Side-chain preferences of a minibinder against a SocA-like Panacea domain

A binder at this site must cover a patch of aromatic and aliphatic side chains while accommodating the acidic residues around it, many of them in a C-terminal loop. The target is an antitoxin SocA-like Panacea domain-containing protein from Pseudomonadota, and the binder has 92 residues. All structures and changes in binding described here are computed, not measured.

Target sequence: MAQPIQVANWFIKNLTDVDAGEVVTHLKVQKMLYFAQAWHLLGLERPLFDENFQAWPHGPVLPSVWQAFRDHRWNPIPAPEGDVEEGLDADTLGILQQVRAIYGAYSAKKLEEMSHAERPWLTARGDLAPEAFCNRIIPKADIVEYYTEVYGAMEDGEEVA

Starting binder: MSRREREVARVIDRYAGIGPGASKRTRMLRRVMARAFVRALPDDPSEEAVVRLLDALLENPEEVIERLFPGRPPAQMIARLFVQLVRRRRAQ

Co-folded model of the target and the binder:
Amino acid sequence: MAQPIQVANWFIKNLTDVDAGEVVTHLKVQKMLYFAQAWHLLGLERPLFDENFQAWPHGPVLPSVWQAFRDHRWNPIPAPEGDVEEGLDADTLGILQQVRAIYGAYSAKKLEEMSHAERPWLTARGDLAPEAFCNRIIPKADIVEYYTEVYGAMEDGEEVA
Amino acid sequence: MSRREREVARVIDRYAGIGPGASKRTRMLRRVMARAFVRALPDDPSEEAVVRLLDALLENPEEVIERLFPGRPPAQMIARLFVQLVRRRRAQ
């Protein structure tokens, strides 16, 4: 089982392209981690990391990762040096590479909008106003159920946002 | 699932060693692939045609996945997860 910060560093390294001006912010990291967990749960039937997301106003957040990067605020997070893949098995790396390919080109704002459209975040928010603070947990089981339903229903152009 | 999809799914189950205790997620992956196979194969495909497509998928996954789900990255992800599932189950 991976540490959330290691996976965050993997995405920062693999999405940063200084020559193309592509930078990674905390918000984008959090969204990439959420989709990585969702696909890892769906595909490998085990969590990528044990920590649960909380249903914050800007979408799902891992508090440990928020804490680790809080000094960067809204600024780009520098790409880490060194090996970001140590201890990650090939199946996990395959998931991370595909999540990067599917979601990595979207802006942080677009990824936020996508996470807001998904039932796990919506259910955890309940009746809260969109801006309201909340520490409510997004259960892993809710993520698995939603992704199984969405991708089990995918047929003849029917899609979910 | 349609009757054709159920027939293809049974061939997949035999090929991969998927039993009646399979998880909801395993059944979902198999169902999505069975639908894709029905669309990709001639009407009323033989078991041999399904097995040949499965063999090709394991041998050349990216080429076959692109043919099954052209230009659809989330569906291609499902197909890759299915390949991983089949390989794992055949290795026991």
């Amino acid at each position: 089982m991976a540490q959330p910060i290691q996976v965050a560093n993997w995405f920062i390294k693999n999405l940063t392209d200084v020559d193309a001006g592509e930078v990674v912010t905390h918000l984008k990291v959090q969204k990439m981690l959420y989709f990585a967990q969702a696909w890892h749960l769906l595909g490998l039937e085990r969590p990528l990391f044990d920590e649960n997301f909380q249903a914050w106003p800007h979408g799902p957040v891992l508090p440990s990762v928020w804490q680790a990067f809080r000094d960067h605020r809204w600024n780009p997070i520098p790409a880490p040096e060194g090996d970001v893949e140590e201890g990650l098995d090939a199946d996990t790396l395959g998931i991370l590479q595909q999540v990067r390919a599917i979601y990595g080109a979207y802006s942080a704002k677009k990824l936020e909008e996508m996470s807001h459209a998904e039932r796990p975040w919506l259910t955890a928010r309940g009746d809260l106003a969109p801006e309201a603070f909340c520490n409510r947990i997004i259960p892993k089981a809710d993520i698995v159920e939603y992704y199984t339903e969405v991708y089990g229903a995918m047929e003849d152009g029917e899609e979910v946002a | 699932m349609s009757r054709r999809e159920r027939e293809v799914a049974r061939v997949i189950d035999r090929y991969a060693g998927i039993g009646p205790g399979a998880s909801k997620r395993t059944r979902m992956l198999r169902r999505v692939m069975a639908r894709a196979f029905v669309r990709a194969l001639p009407d009323d495909p033989s078991e041999e045609a399904v097995v040949r497509l499965l063999d090709a998928l394991l041998e050349n996954p990216e080429e076959v996945i692109e043919r099954l789900f052209p230009g659809r990255p989330p569906a291609q992800m499902i197909a890759r997860l299915f390949v991983q599932l089949v390989r794992r189950r055949r290795a026991q």

The binder meets the target mainly through its helices 2 and 5. Each variant is made from, and compared with, the best design so far.

M77L, in helix 5, is predicted to be tolerated, with no clear change. Binder Met77 lies against target Trp39, Gln98, Val99 and Ile102, and leucine keeps all but Val99. One nonpolar side chain apparently stands in for another, and the starting design is retained.

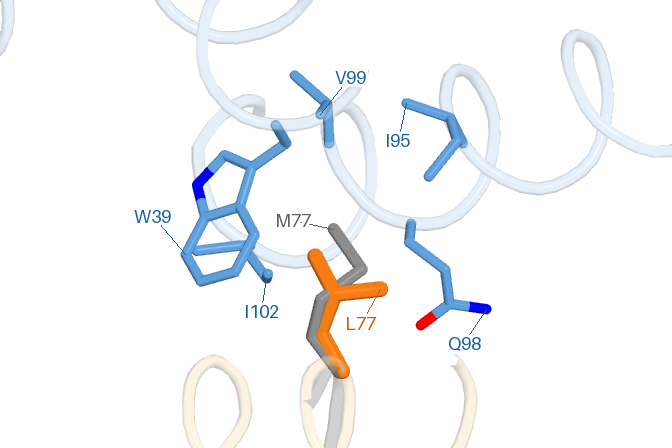
M77L, with the old side chain in gray, the new one in orange, and target Trp39, Gln98, Val99 and Ile102 in blue. Dashes in these pictures mark polar contacts in a single prediction; the text follows the consensus of the predictions, so the two can differ.

R31M/R35L, in helix 2, is strongly disfavored by the calculation. Binder Arg31 grazes target Gly152 and binder Arg35 rests on target Glu155, whereas the variant has no reliable placement. Losing positive charge beside the acidic loop may be responsible, though the substitutions are not separated.

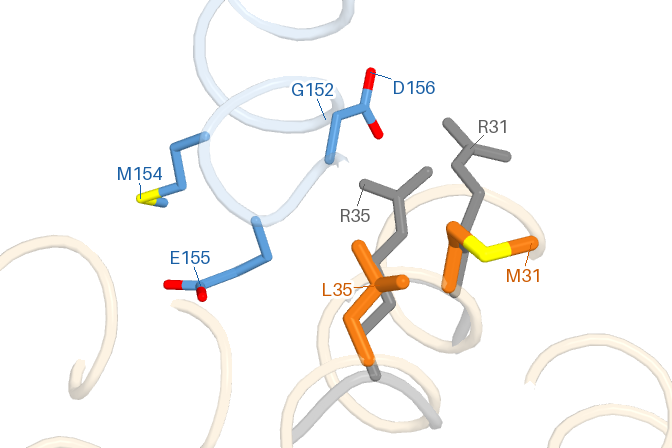
R31M/R35L beside target Gly152, Glu155 and Asp156.

R25M is predicted to be damaging. From helix 2, binder Arg25 lies against target Leu42 and forms a salt bridge with Glu45. Methionine is also long but cannot pair with a carboxylate, which may explain why the modelled complex becomes uncertain.

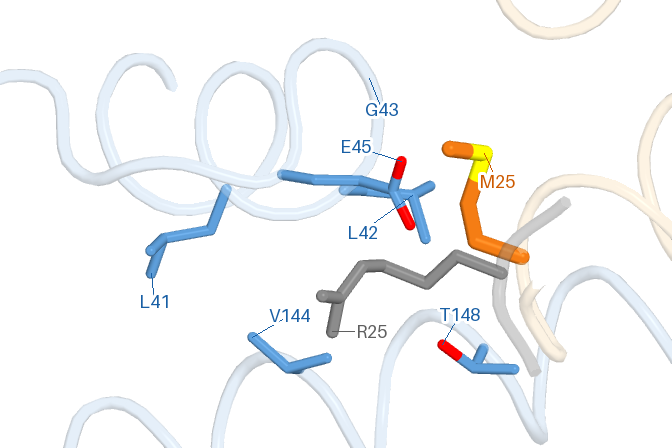
R25M near target Leu42, Gly43 and Glu45.

M77F is favored by the calculation and gives the new best design so far. The ring retains methionine's contacts with target Trp39, Gln98 and Ile102 and trades Val99 for Ile95. Elsewhere, binder Gln84 gains a hydrogen bond to target Asp91, while binder Arg35 leaves target Glu155. A broad, rigid nonpolar group plausibly fills this surface better than a flexible chain.

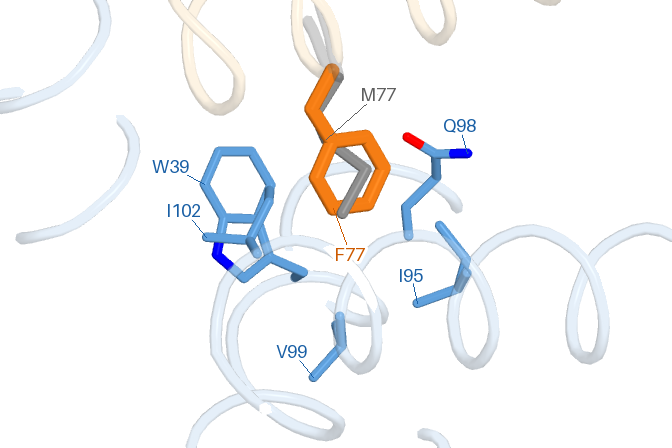
M77F among target Trp39, Ile95, Gln98 and Ile102.

The calculation strongly disfavors R25L/F77L. The binder gives up both its salt bridge to target Glu45 and its ring against target Trp39, and no dependable arrangement emerges. Earlier variants suggest that both substitutions contribute: removing binder Arg25 is costly alone, and leucine at position 77 only matches methionine.

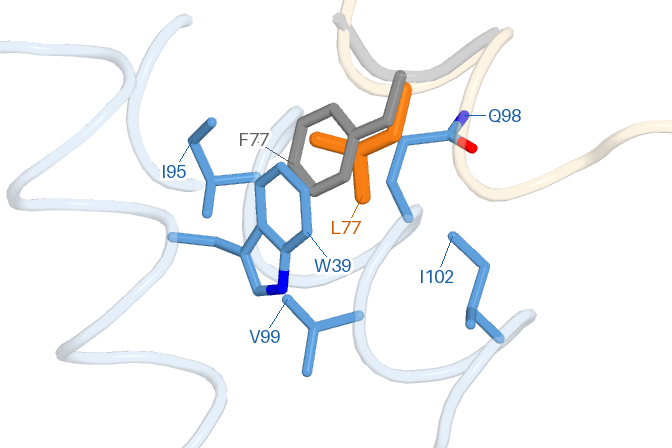
F77L with target Trp39, Ile95 and Ile102.

M28L, in helix 2, is predicted to be severely damaging. Binder Met28 fits among target Leu42, Thr148, Tyr151 and Gly152, but the leucine variant cannot be positioned with confidence. Both residues are hydrophobic, so shape is the likely cause, with a slender chain reaching where a shorter, branched one cannot.

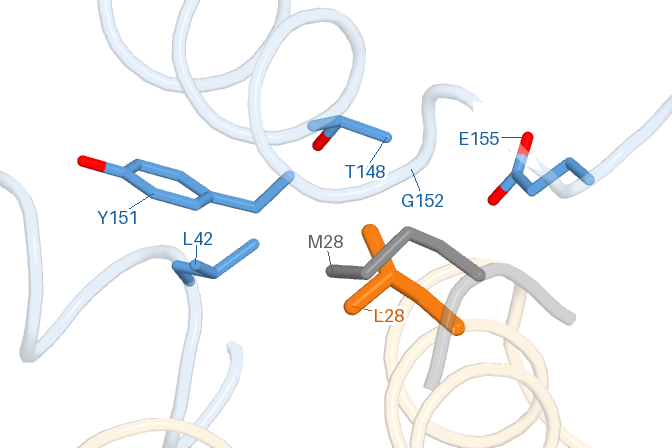
M28L beside target Leu42, Thr148, Tyr151 and Gly152.

Q76L/F77Y is heavily disfavored by the calculation, which leaves the binding mode unresolved. Binder Gln76 has no persistent target contact, so suspicion falls on tyrosine, whose hydroxyl could be costly to bury near target Trp39, Ile95 and Ile102. An effect of Q76L cannot be excluded.

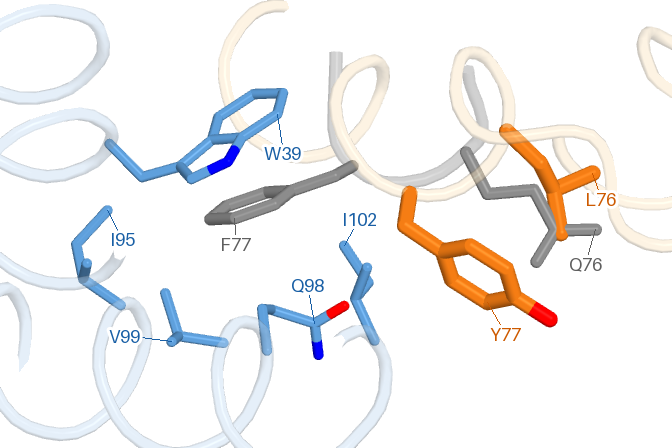
Q76L/F77Y with target Trp39, Ile95, Gln98 and Ile102.

R80M, in helix 5, is predicted to be damaging. Binder Arg80 lies along target Gln98 and hydrogen-bonds to it, whereas methionine only brushes it. The bond from binder Gln84 to target Asp91 also disappears, suggesting that this edge of the interface suits polar side chains.

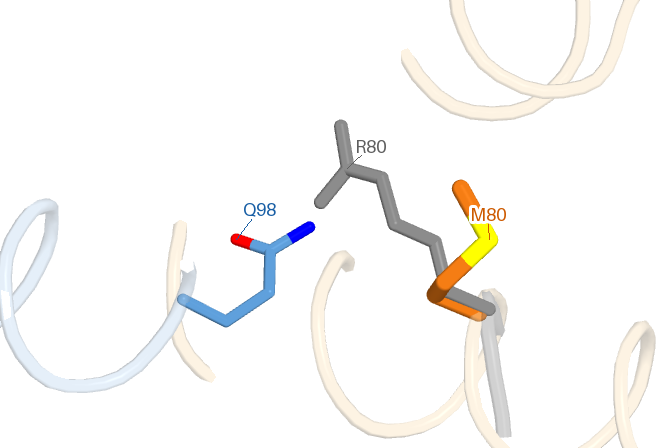
R80M next to target Gln98.

For F77H, the predicted damage is large. The phenyl ring's contacts with target Trp39, Ile95, Gln98 and Ile102 give way to an ill-defined complex. Histidine is aromatic but smaller and more polar, so a ring alone appears insufficient for this hydrophobic patch.

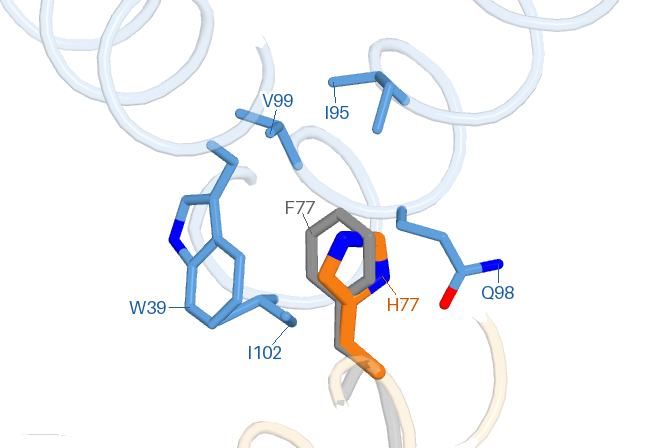
F77H among target Trp39, Ile95, Val99 and Ile102.

R80K is predicted to be tolerated, bringing no clear gain, and is not carried forward. Lysine loses the hydrogen bond to target Gln98 and scarcely reaches that residue, much like methionine. Their different outcomes suggest that positive charge or polarity matters more here than that particular bond.

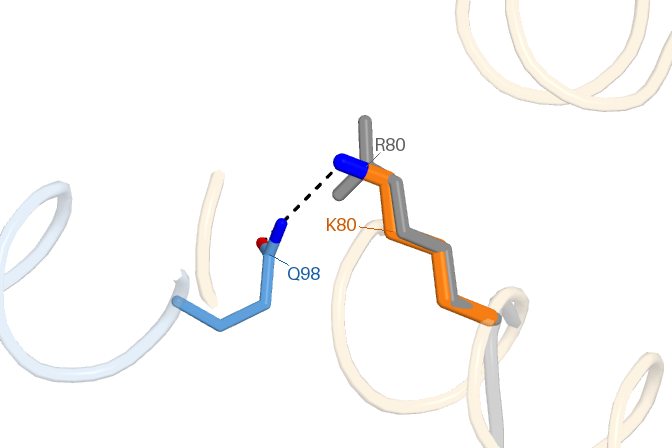
R80K next to target Gln98.

R31S/L81E is strongly disfavored by the calculation. Binder Leu81, in helix 5, covers target Trp39 and Gly43, while binder Arg31 makes only glancing contact. The variant finds no convincing fit, plausibly because it brings a carboxylate to a nonpolar spot on an acidic target, although losing the arginine may contribute.

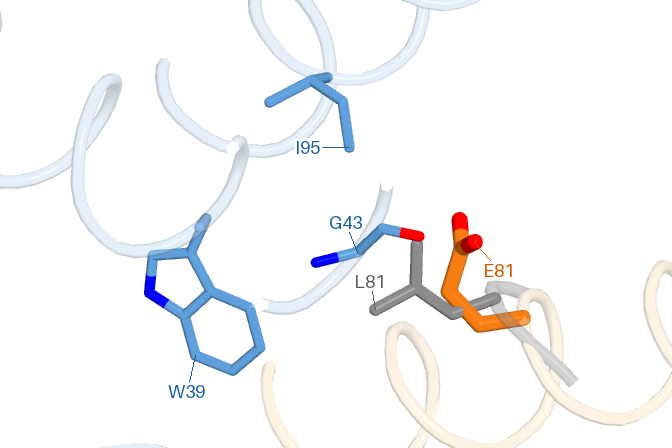
L81E facing target Trp39, Gly43 and Ile95.

The calculation disfavors R39I/P73Q. In helix 5, binder Pro73 only skims target Ile102, whereas glutamine rests against it and hydrogen-bonds to the backbone of target Ala101. Binder position 39 has no stable contact before or after, and binder Arg35 loses its bond to the backbone of target Gly152. These mixed changes do not readily explain the result.

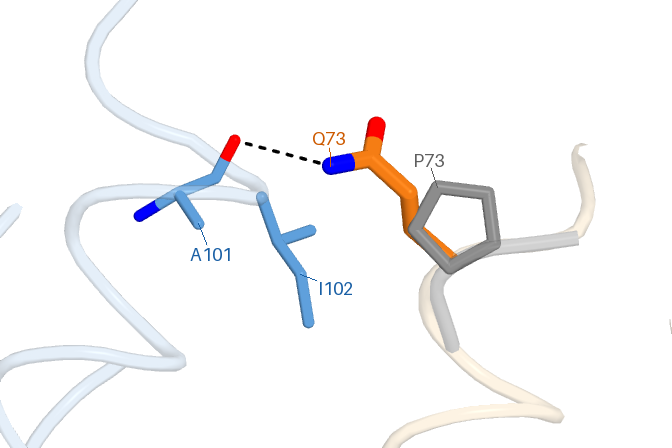
P73Q beside target Ala101 and Ile102.

P73H is predicted to be highly damaging. Histidine makes no lasting contact, and the binder shifts on the target. Binder Arg31 gains a salt bridge to target Glu155, but binder Met28, Arg35 and Gln84 lose their respective contacts with target Tyr151, Gly152 and Asp91. Proline's constrained backbone may help position helix 5, which would also fit the glutamine variant.

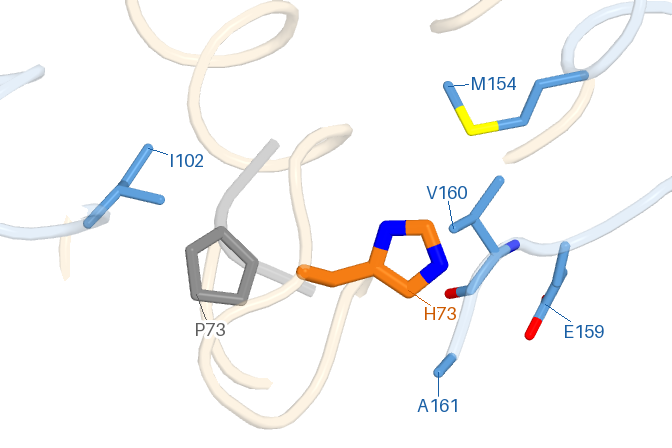
P73H near target Ile102, Met154, Glu159 and Val160.

R31Y/F77Q is sharply disfavored by the calculation, and the binder's placement is uncertain. Glutamine replaces the ring against target Trp39 and Ile95 with a polar amide, a likely liability given F77H. The effect of tyrosine near target Gly152 is not isolated.

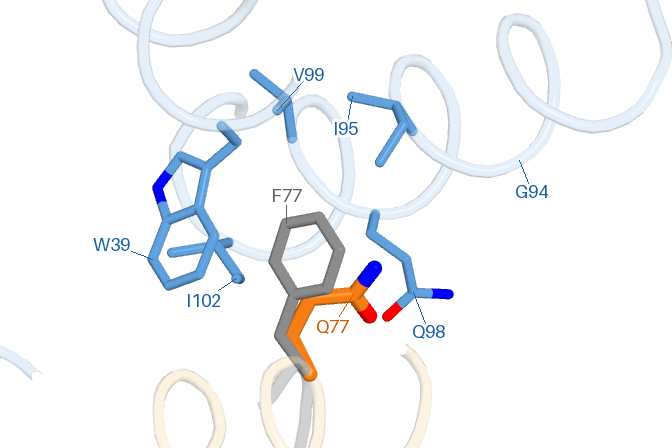
F77Q with target Trp39, Ile95, Gln98 and Ile102.

P74Y/I78L, in helix 5, is predicted to be highly advantageous and joins F77 in the best design so far. Binder Pro74 has only marginal contact with target Trp39, Ile102 and Tyr151. Tyrosine settles against these and extends to Met154, Glu159 and Val160 in the target loop, hydrogen-bonding through its own backbone to Glu159 and also bonding to the backbone of Val160. Binder Leu78 keeps isoleucine's contacts with target Trp39 and Tyr151 but gives up Met154.

Elsewhere, binder Pro73 closes onto target Ile102 and binder Leu81 reaches target Leu42 and Ile95, while binder Met28, Arg35 and Ala75 lose some contact. Tyrosine bridging the hydrophobic patch and the loop is a plausible source of the gain, but neither substitution is tested alone.

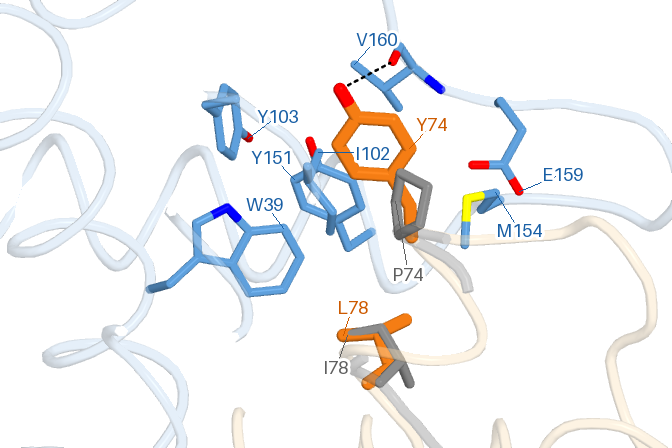
P74Y/I78L among target Trp39, Ile102, Tyr151, Met154, Glu159 and Val160.

R80E/L81K is predicted to be very damaging, and no trustworthy complex results. Glutamate reverses the charge beside target Gln98, while lysine puts a charge where leucine covers target Trp39, Leu42, Gly43 and Ile95. Either could be costly, in keeping with earlier variants at these positions.

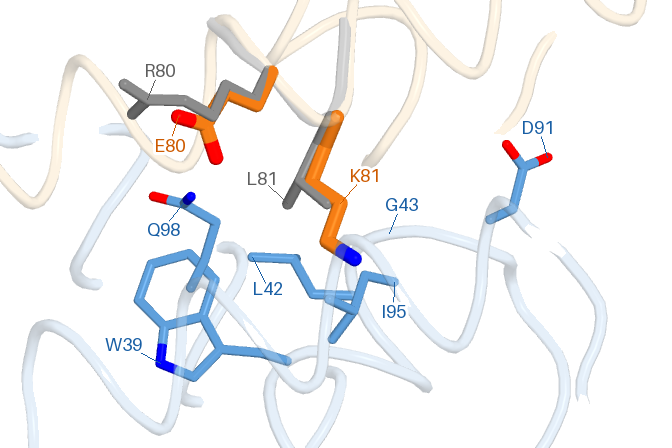
R80E/L81K with target Trp39, Leu42, Ile95 and Gln98.

The calculation strongly disfavors M28Y/Y74W. Binder Met28 sits against target Leu42, Thr148 and Gly152, and binder Tyr74 lies between target Trp39 and the loop. With both enlarged, the bound geometry is no longer well defined. Crowding or lost hydrogen bonding could be responsible, and the paired change leaves tryptophan's own effect unknown.

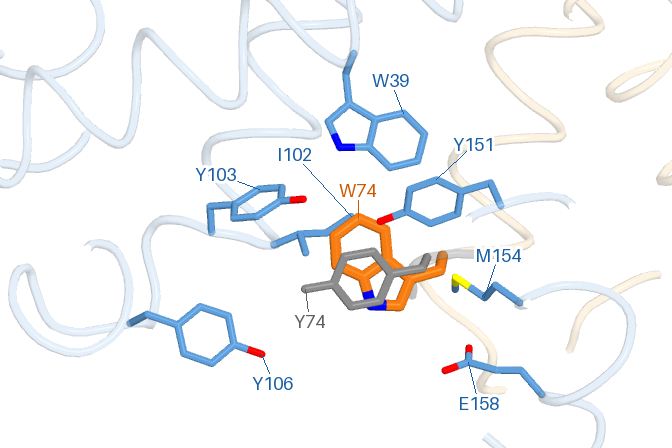
Y74W near target Trp39, Ile102, Tyr151 and Met154.

The best design overall carries P74Y/M77F/I78L. The calculation strongly favors it over the starting binder and models its interface with confidence.

Final binder: MSRREREVARVIDRYAGIGPGASKRTRMLRRVMARAFVRALPDDPSEEAVVRLLDALLENPEEVIERLFPGRPYAQFLARLFVQLVRRRRAQ

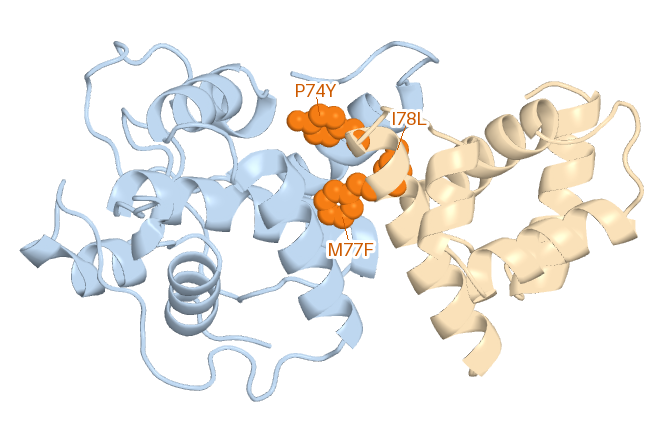
The final complex, with the target in pale blue, the binder in pale orange and the substituted side chains as orange spheres.

The predictions favor a binder whose helix 5 covers the surface around target Trp39 with largely nonpolar side chains: phenylalanine at 77, leucine at 81, and tyrosine at 74 together with leucine at 78, the tyrosine also engaging the target's C-terminal loop. They favor keeping proline at binder position 73 and, in helix 2, unbranched methionine at 28.

Around this core, they favor positive and polar residues. In the final model, binder Arg25 pairs with target Glu45, binder Arg39 and Arg72 with target Asp156, and binder Arg88 with target Asp91, while arginine or lysine serves at binder position 80. The changes to avoid, some tested only in pairs, are polar or charged groups at binder positions 77 and 81, branching or added bulk at 28, replacement of the proline at 73, and removal of positive charge facing the target's acidic rim.